Client: The target is a cystatin domain-containing protein.

Target sequence: MAGGWNLKEISSKLPEDVEKGFKEVTQHLVGASYEPVLYAGSQVVAGFNYMIICKQILSDKDATEHLVKLVINVFNEKWSIVDIDEIV

Starting nanobody, numbered sequentially: QVQLVESGGGLVQAGGSLRLSCAASERGRRPLAMGWFRQAPGKEREFVAAILRFNGYPDYADSVKGRFTISRDNNKNTISLQMNSLKPEDTAVYYCAAITRWYNDDFRDQFDHWGQGTQVTVSS

A model of the two together, with the target as the first chain:
Amino acid sequence: MAGGWNLKEISSKLPEDVEKGFKEVTQHLVGASYEPVLYAGSQVVAGFNYMIICKQILSDKDATEHLVKLVINVFNEKWSIVDIDEIV
Amino acid sequence: QVQLVESGGGLVQAGGSLRLSCAASERGRRPLAMGWFRQAPGKEREFVAAILRFNGYPDYADSVKGRFTISRDNNKNTISLQMNSLKPEDTAVYYCAAITRWYNDDFRDQFDHWGQGTQVTVSS
Repeated sequence: MAGGWNLKEISSKLPEDVEKGFKEVTQHLVGASYEPVLYAGSQVVAGFNYMIICKQILSDKDATEHLVKLVINVFNEKWSIVDIDEIV
Repeated sequence: QVQLVESGGGLVQAGGSLRLSCAASERGRRPLAMGWFRQAPGKEREFVAAILRFNGYPDYADSVKGRFTISRDNNKNTISLQMNSLKPEDTAVYYCAAITRWYNDDFRDQFDHWGQGTQVTVSS
């Protein structure tokens, strides 16, 4: 069972290792690009989850923009995306 | 664990149509993408089509472009594959598949959950 979210370090800037992981898993996503807006917190799981609020810019002709909640995970030094939820 | 349940397979004449459906369980991690692979007897499993949950981005194998259409049902973890202009070479077991964890790898190589498959047979 995952632990609760630690929200005590909310910041407009990603922690250095989180920023590296974020770039690794988002730079080649199909259909959209993601710009971080807010580091919201961390969660202890098998490894760590990190919640990042992002501007999502779609690769459609209108460059449609959304605000999304992105959750990334690191486990055994491997980064992955585990959730993307649209806020607006 | 997410579970995937396919339906809609069957026997159809060449030139005909079938519609496959797949539902993902509400338990476990919600899929980031869902799609279809197929395997004919004596052949390797091959990618057919997939769609991303959030932006509806479709990707198709070249062999099915223009004949097959993948779609997502609103407010449900359900996808459909409309298969038109079917050919005998489309005969295969069709597997629903999902990506629940996205790594920095090739999109088509990241499917981590699989259904049991549904038989599609196209007779000439």

Consultant: All structures and binding changes discussed here are computed predictions, not experimental observations.

Client: Imagine a variant with F54I/N104P. The binder's F54, in CDR2, rests on target I84; N104, in CDR3, touches target E24 and hydrogen-bonds to its backbone. How would affinity compare?

Consultant: Predicted affinity is higher, so both mutations carry forward. I54 meets target V68, I84 and D85, and P104 meets target E24 and V25. Broader packing may help, though neither mutation is isolated.

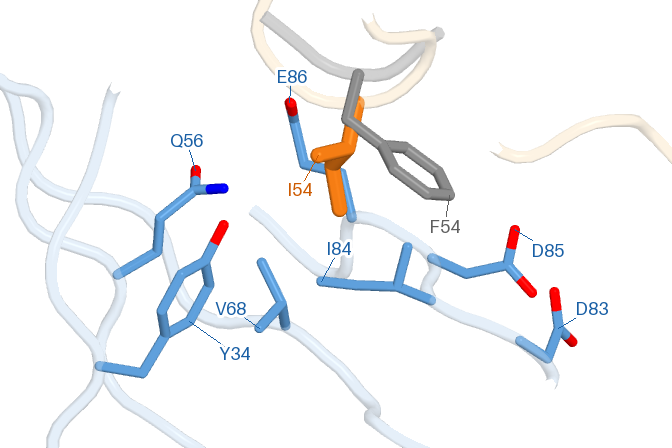
F54I near target V68, I84 and D85, with the old side chain gray, the new one orange and target residues blue. Throughout, dashed lines are the polar contacts of just the one model drawn; a bond that most other predictions lack is treated as absent in the text.

Client: Would R53L/P104I lose grip? In CDR2, R53 forms salt bridges with target D83 and D85 and bonds to the I84 backbone; P104 lies against the target's helix.

Consultant: Yes, its predicted grip loosens sharply, and no reliable binding pose emerges. Leucine cannot pair with aspartates, which may contribute.

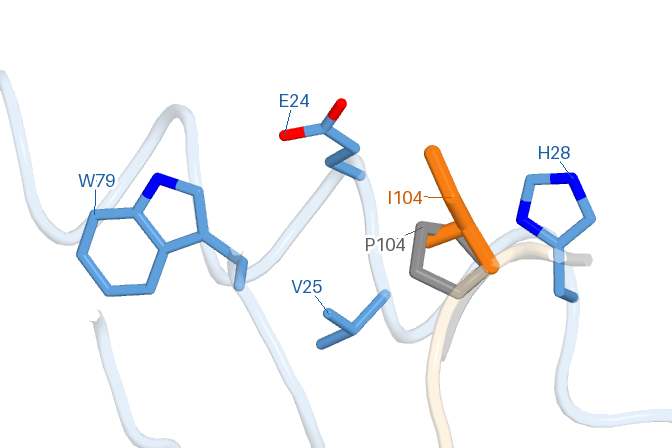
P104I near target E24 and V25.

Client: What does R29K/R101L do to affinity? R29, in CDR1, bonds to target V82's backbone; R101, in CDR3, hydrogen-bonds to target N73 and S80 and touches V82.

Consultant: It lowers predicted affinity. K29 keeps the backbone bond, while L101 retains only target V82, so the missing hydrogen bonds are the likelier cause.

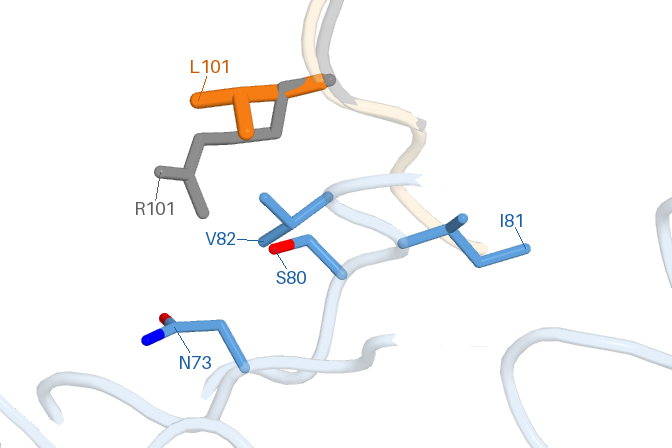
R101L near target N73, S80 and V82.

Client: Suppose the variant is L52F/R101M. L52, in CDR2, touches target V30, and R101 bonds to target N73 and S80. How does it compare?

Consultant: Computed affinity is lower than for the best design so far. F52 still touches target V30, but M101 reaches only target V82. Methionine probably cannot replace arginine's polar tip.

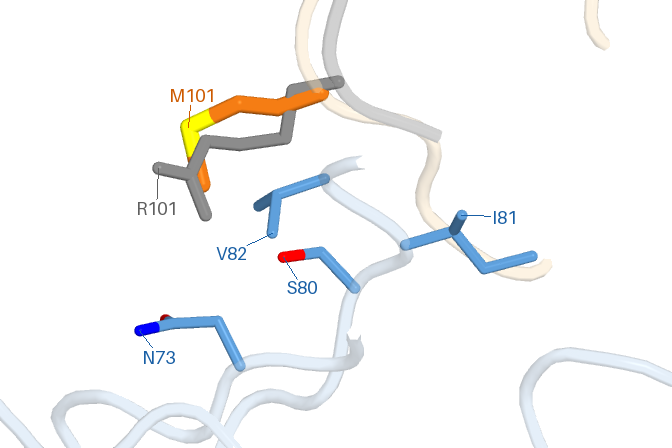
R101M beside target N73, S80 and V82.

Client: Would R53Y/P104L weaken the hold? R53 pairs with the target's aspartates, and P104 sits on its helix.

Consultant: Yes, the modelled hold is far weaker. Y53 finds no stable partner, and L104 keeps target E24 but not V25. Lost charge pairing and poorer fit may both matter.

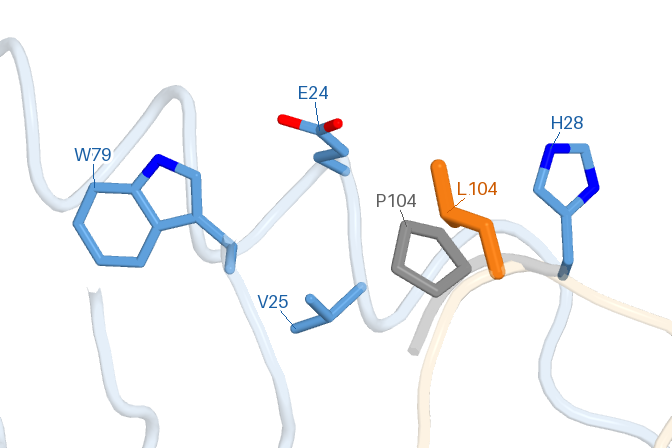
P104L beside target E24 and V25.

Client: How does I54F/N55D affect affinity? In CDR2, I54 contacts target V68, I84 and D85, and N55 touches target L58.

Consultant: It raises predicted affinity, making this the best design so far. The restored F54 now meets target L29 and I81, with a backbone hydrogen bond to Y34. D55 bonds to the backbone of target V30, G31 and A32. Aspartate suits a loop's exposed amide groups, which may help, but the mutations share the credit.

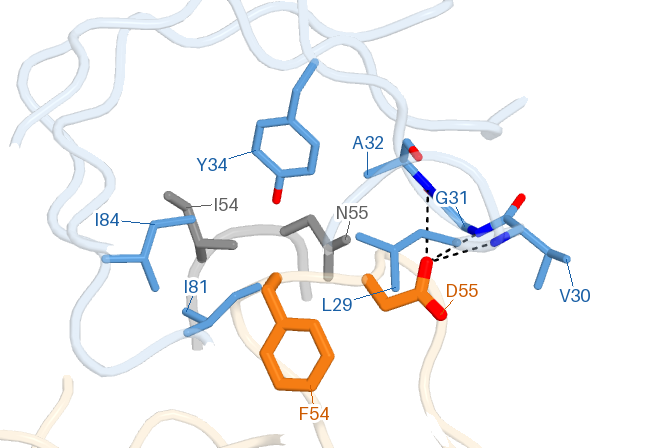
I54F/N55D near target L29, V30, G31, A32 and Y34, with the old binder laid onto the new pose.

Client: Picture G56Y/Y103W. G56, in CDR2, grazes target G31, A32 and L58; Y103, in CDR3, leans on target K78 and S80. Where would affinity stand?

Consultant: Roughly unchanged in the prediction, so neither is kept. Y56 rests on target L58, and W103 keeps tyrosine's partners. The extra bulk apparently adds little.

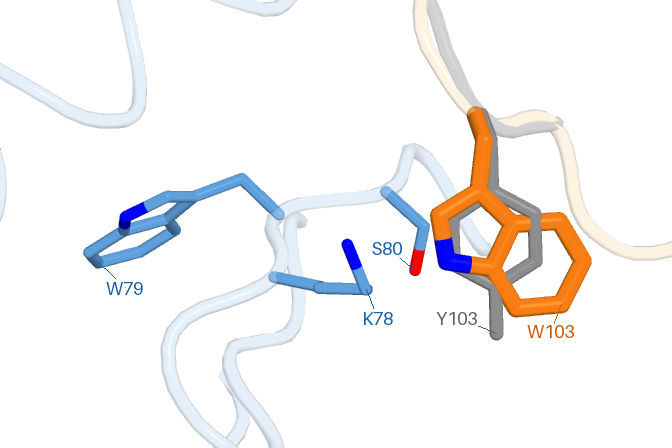
Y103W near target K78, W79 and S80.

Client: Would P58I/D105E loosen the grip? Neither P58, in CDR2, nor D105, in CDR3, has a lasting target contact.

Consultant: No, the expected grip stays about the same, and the variant is set aside. Neither new residue engages the target, though binder R53 regains a salt bridge to target D83 that was lost with I54F/N55D.

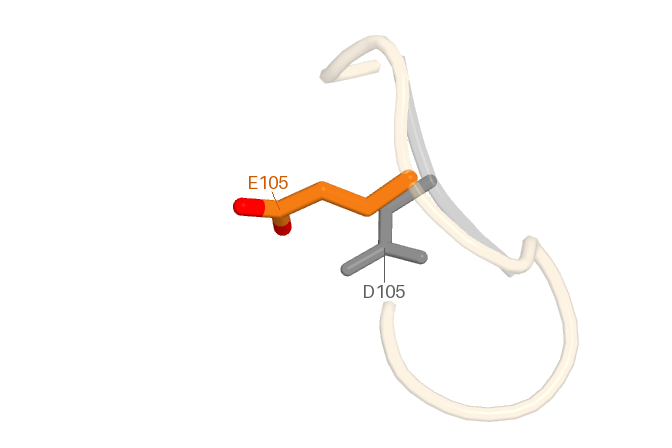
D105E, with no target residue close enough to draw.

Client: What does R101Y/Y103P do? R101 bonds to target N73 and S80, and Y103 lies on target K78 and S80.

Consultant: It greatly lowers predicted affinity, leaving no dependable pose. Tyrosine may fail to reproduce arginine's bonds, and proline may distort CDR3.

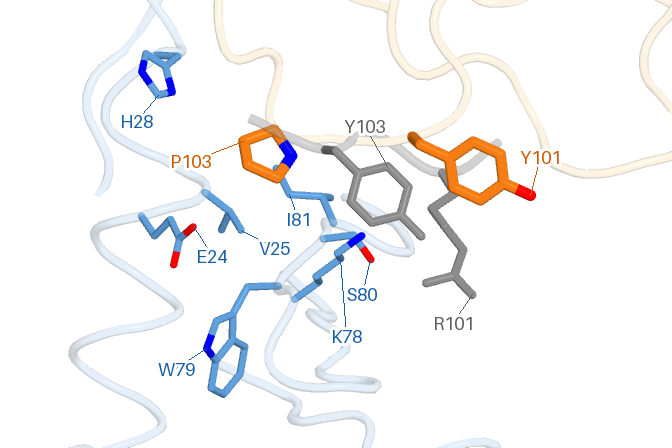
R101Y/Y103P near target K78, W79, S80 and I81.

Client: Consider R101L/P104S, replacing the arginine at target N73 and S80 and the proline at target E24 and V25. How would it compare?

Consultant: Its computed affinity is far lower, and its placement is uncertain. Losing hydrogen bonds while making the loop more flexible could explain that.

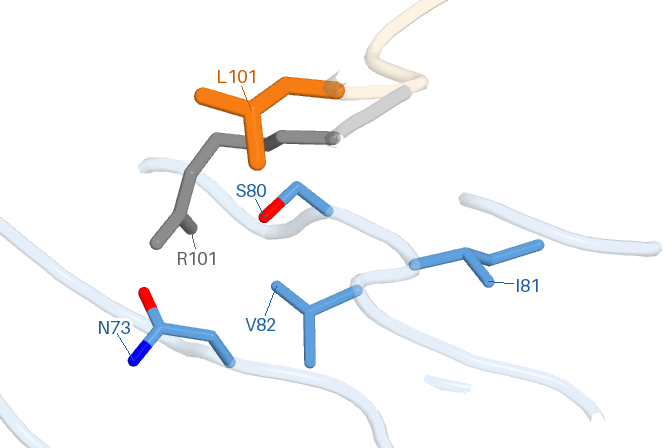
R101L beside target N73, S80, I81 and V82.

Client: Would L52I/P104N lose hold? L52 now has no consistent target contact, while P104 still meets target E24 and V25.

Consultant: Yes, the predicted hold is much weaker. I52 makes no stable contact, N104 only brushes target H28, and binder W102 loses target V25. Proline may brace CDR3 against the helix, although L52I could also contribute.

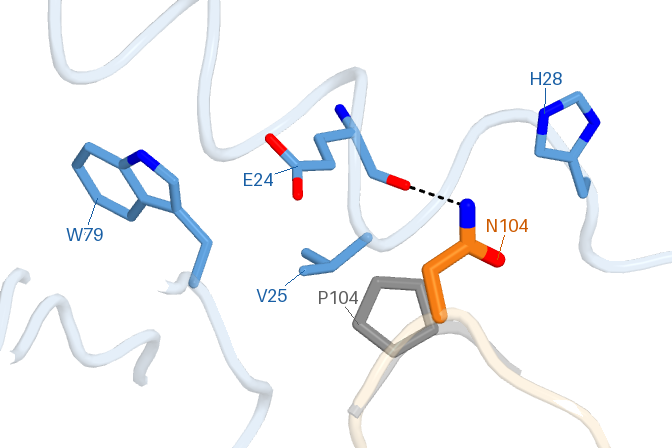
P104N near target E24, V25 and H28.

Client: What happens to affinity with R101Q/P104S? R101 bonds to the target's strands at N73 and S80, and P104 touches its helix.

Consultant: Modelled affinity drops steeply. Q101 keeps target S80 and V82 but misses N73, and S104 comes off the helix. Glutamine may be too short, but its effect cannot be separated from serine's.

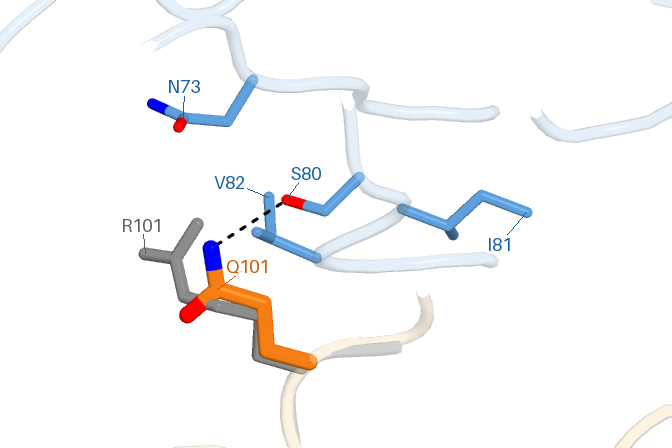
R101Q near target N73, S80 and V82.

Client: Imagine P58I/F107L. Neither P58 nor CDR3's F107 steadily touches the target. How would affinity compare?

Consultant: Predicted affinity is higher, and both mutations join the best design so far. Neither new residue engages the target, so direct contacts do not explain the gain. Elsewhere, binder R29 gains packing on target V82, and R53 regains target D83. Since P58I/D105E is about neutral, F107L may be helping indirectly, perhaps through loop shape.

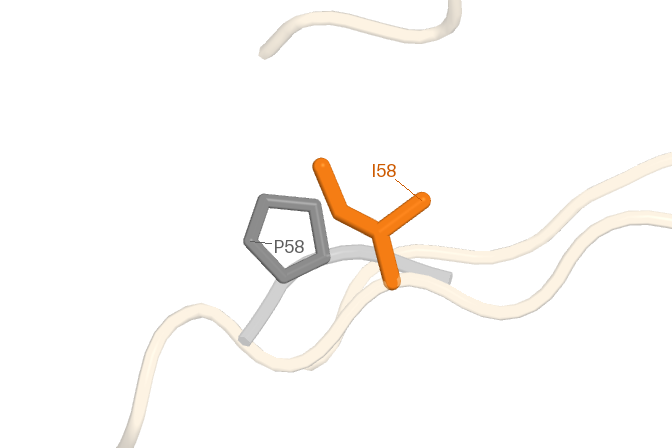
P58I, with no target residue near enough to show.

Client: Would F54K/Y103T lose grip? F54 now lies against target L29 and I84, with a backbone bond to Q56; Y103 covers target K78 and S80.

Consultant: Yes, the computed grip is far looser, with no trustworthy pose. Removing both rings probably costs packing, and lysine's charge is a poor match for a hydrophobic patch.

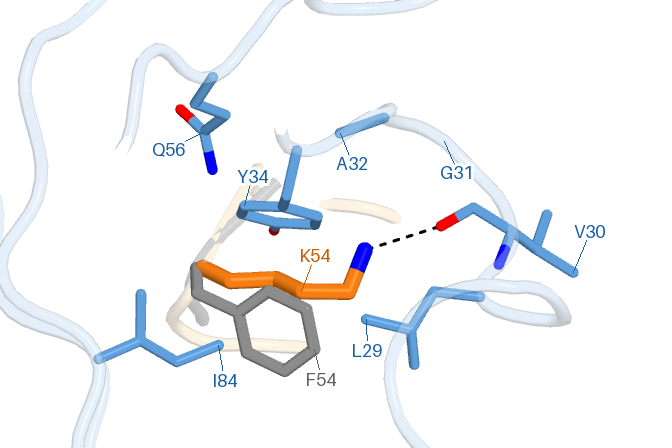
F54K near target L29, Q56 and I84.

Client: What does F54Y/T100I do to affinity? F54 touches target L29 and I84, while T100, in CDR3, just grazes target V82.

Consultant: It cuts predicted affinity sharply. Y54 keeps target Q56 and I84 but loses L29, I100 only skims target I81 and V82, and binder R29 loses its salt bridge to target D83. The added hydroxyl may fit poorly, though T100I could share the blame.

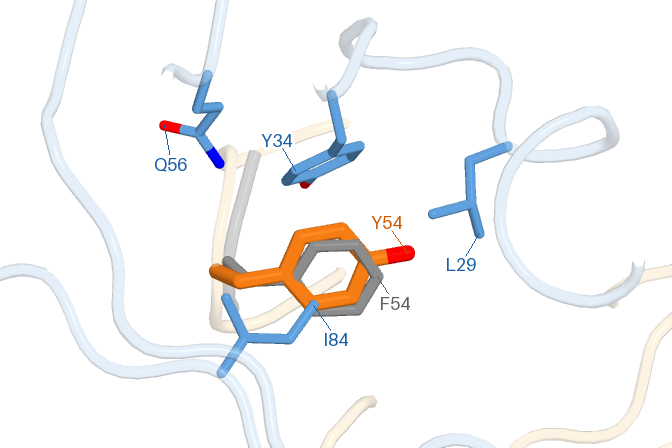
F54Y beside target L29, Y34, Q56 and I84.

Client: Take R53M/D55H. R53 bridges to target D83 and D85, and D55 now simply rests on target G31. How does this variant compare?

Consultant: Expected affinity is far lower. H55 bonds to target V30's backbone and touches G31 and L58, but M53 has no lasting partner. As with leucine and tyrosine there, losing the positive charge is a likely cost.

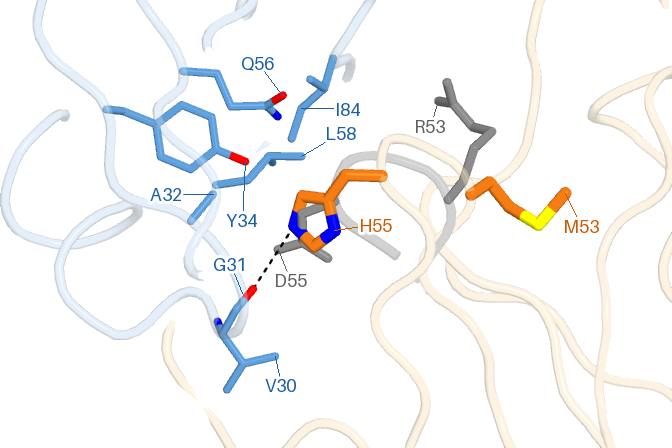
R53M/D55H near target V30, G31, L58 and I84.

Client: Would R29N/D55M slacken the grip? R29 touches target V82 and pairs with D83; D55 contacts target G31.

Consultant: Yes, the predicted grip loosens. M55 spreads over target G31, A32 and L58, but N29 disengages. The added packing apparently cannot offset what is lost.

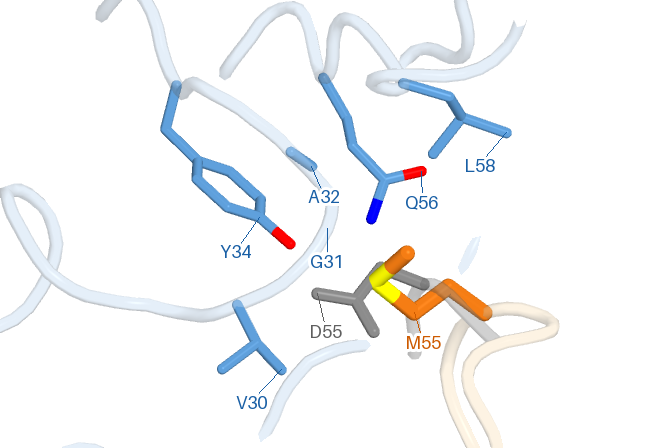
D55M near target G31, A32 and L58.

Client: Which design is best overall?

Consultant: The one carrying N55D/P58I/N104P/F107L, with F54 as at the start. It is predicted to bind far better than the starting nanobody, and its interface is modelled with confidence.

Final sequence: QVQLVESGGGLVQAGGSLRLSCAASERGRRPLAMGWFRQAPGKEREFVAAILRFDGYIDYADSVKGRFTISRDNNKNTISLQMNSLKPEDTAVYYCAAITRWYPDDLRDQFDHWGQGTQVTVSS

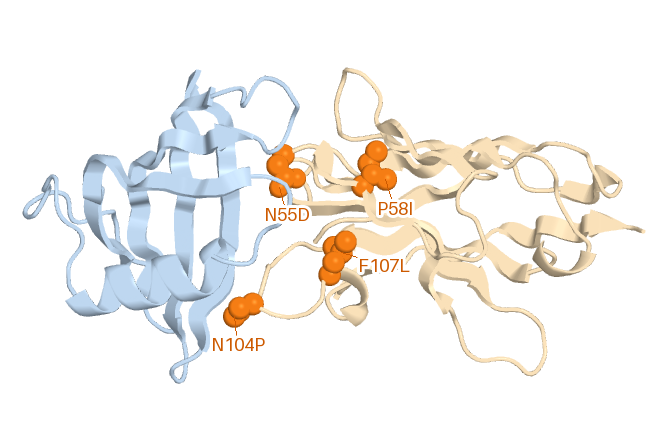
The whole final complex, with the target pale blue, the binder pale orange and side chains that differ from the start as orange spheres.

Client: What does this target want from a binder?

Consultant: The predictions favor arginines along its strands: binder R29, R30 and R53 facing acidic target D83 and D85, and R101 hydrogen-bonding to target N73 and S80. They also favor hydrophobic packing, with binder L32 on target I81 and V82, F54 on target L29 and I84, and W102 on target L29 and I81, where it also pairs backbone to backbone. An aromatic at binder 103, proline at 104 against the helix and aspartate at 55 beside the target's G31 loop complete the pattern, while binder I58 and L107 may help indirectly.

They argue against uncharged replacements for binder R53 or R101, lysine or tyrosine at 54, and giving up Y103's ring or P104. Because the mutations come in pairs, the firmest lessons are the recurring ones: keep R53, R101 and P104.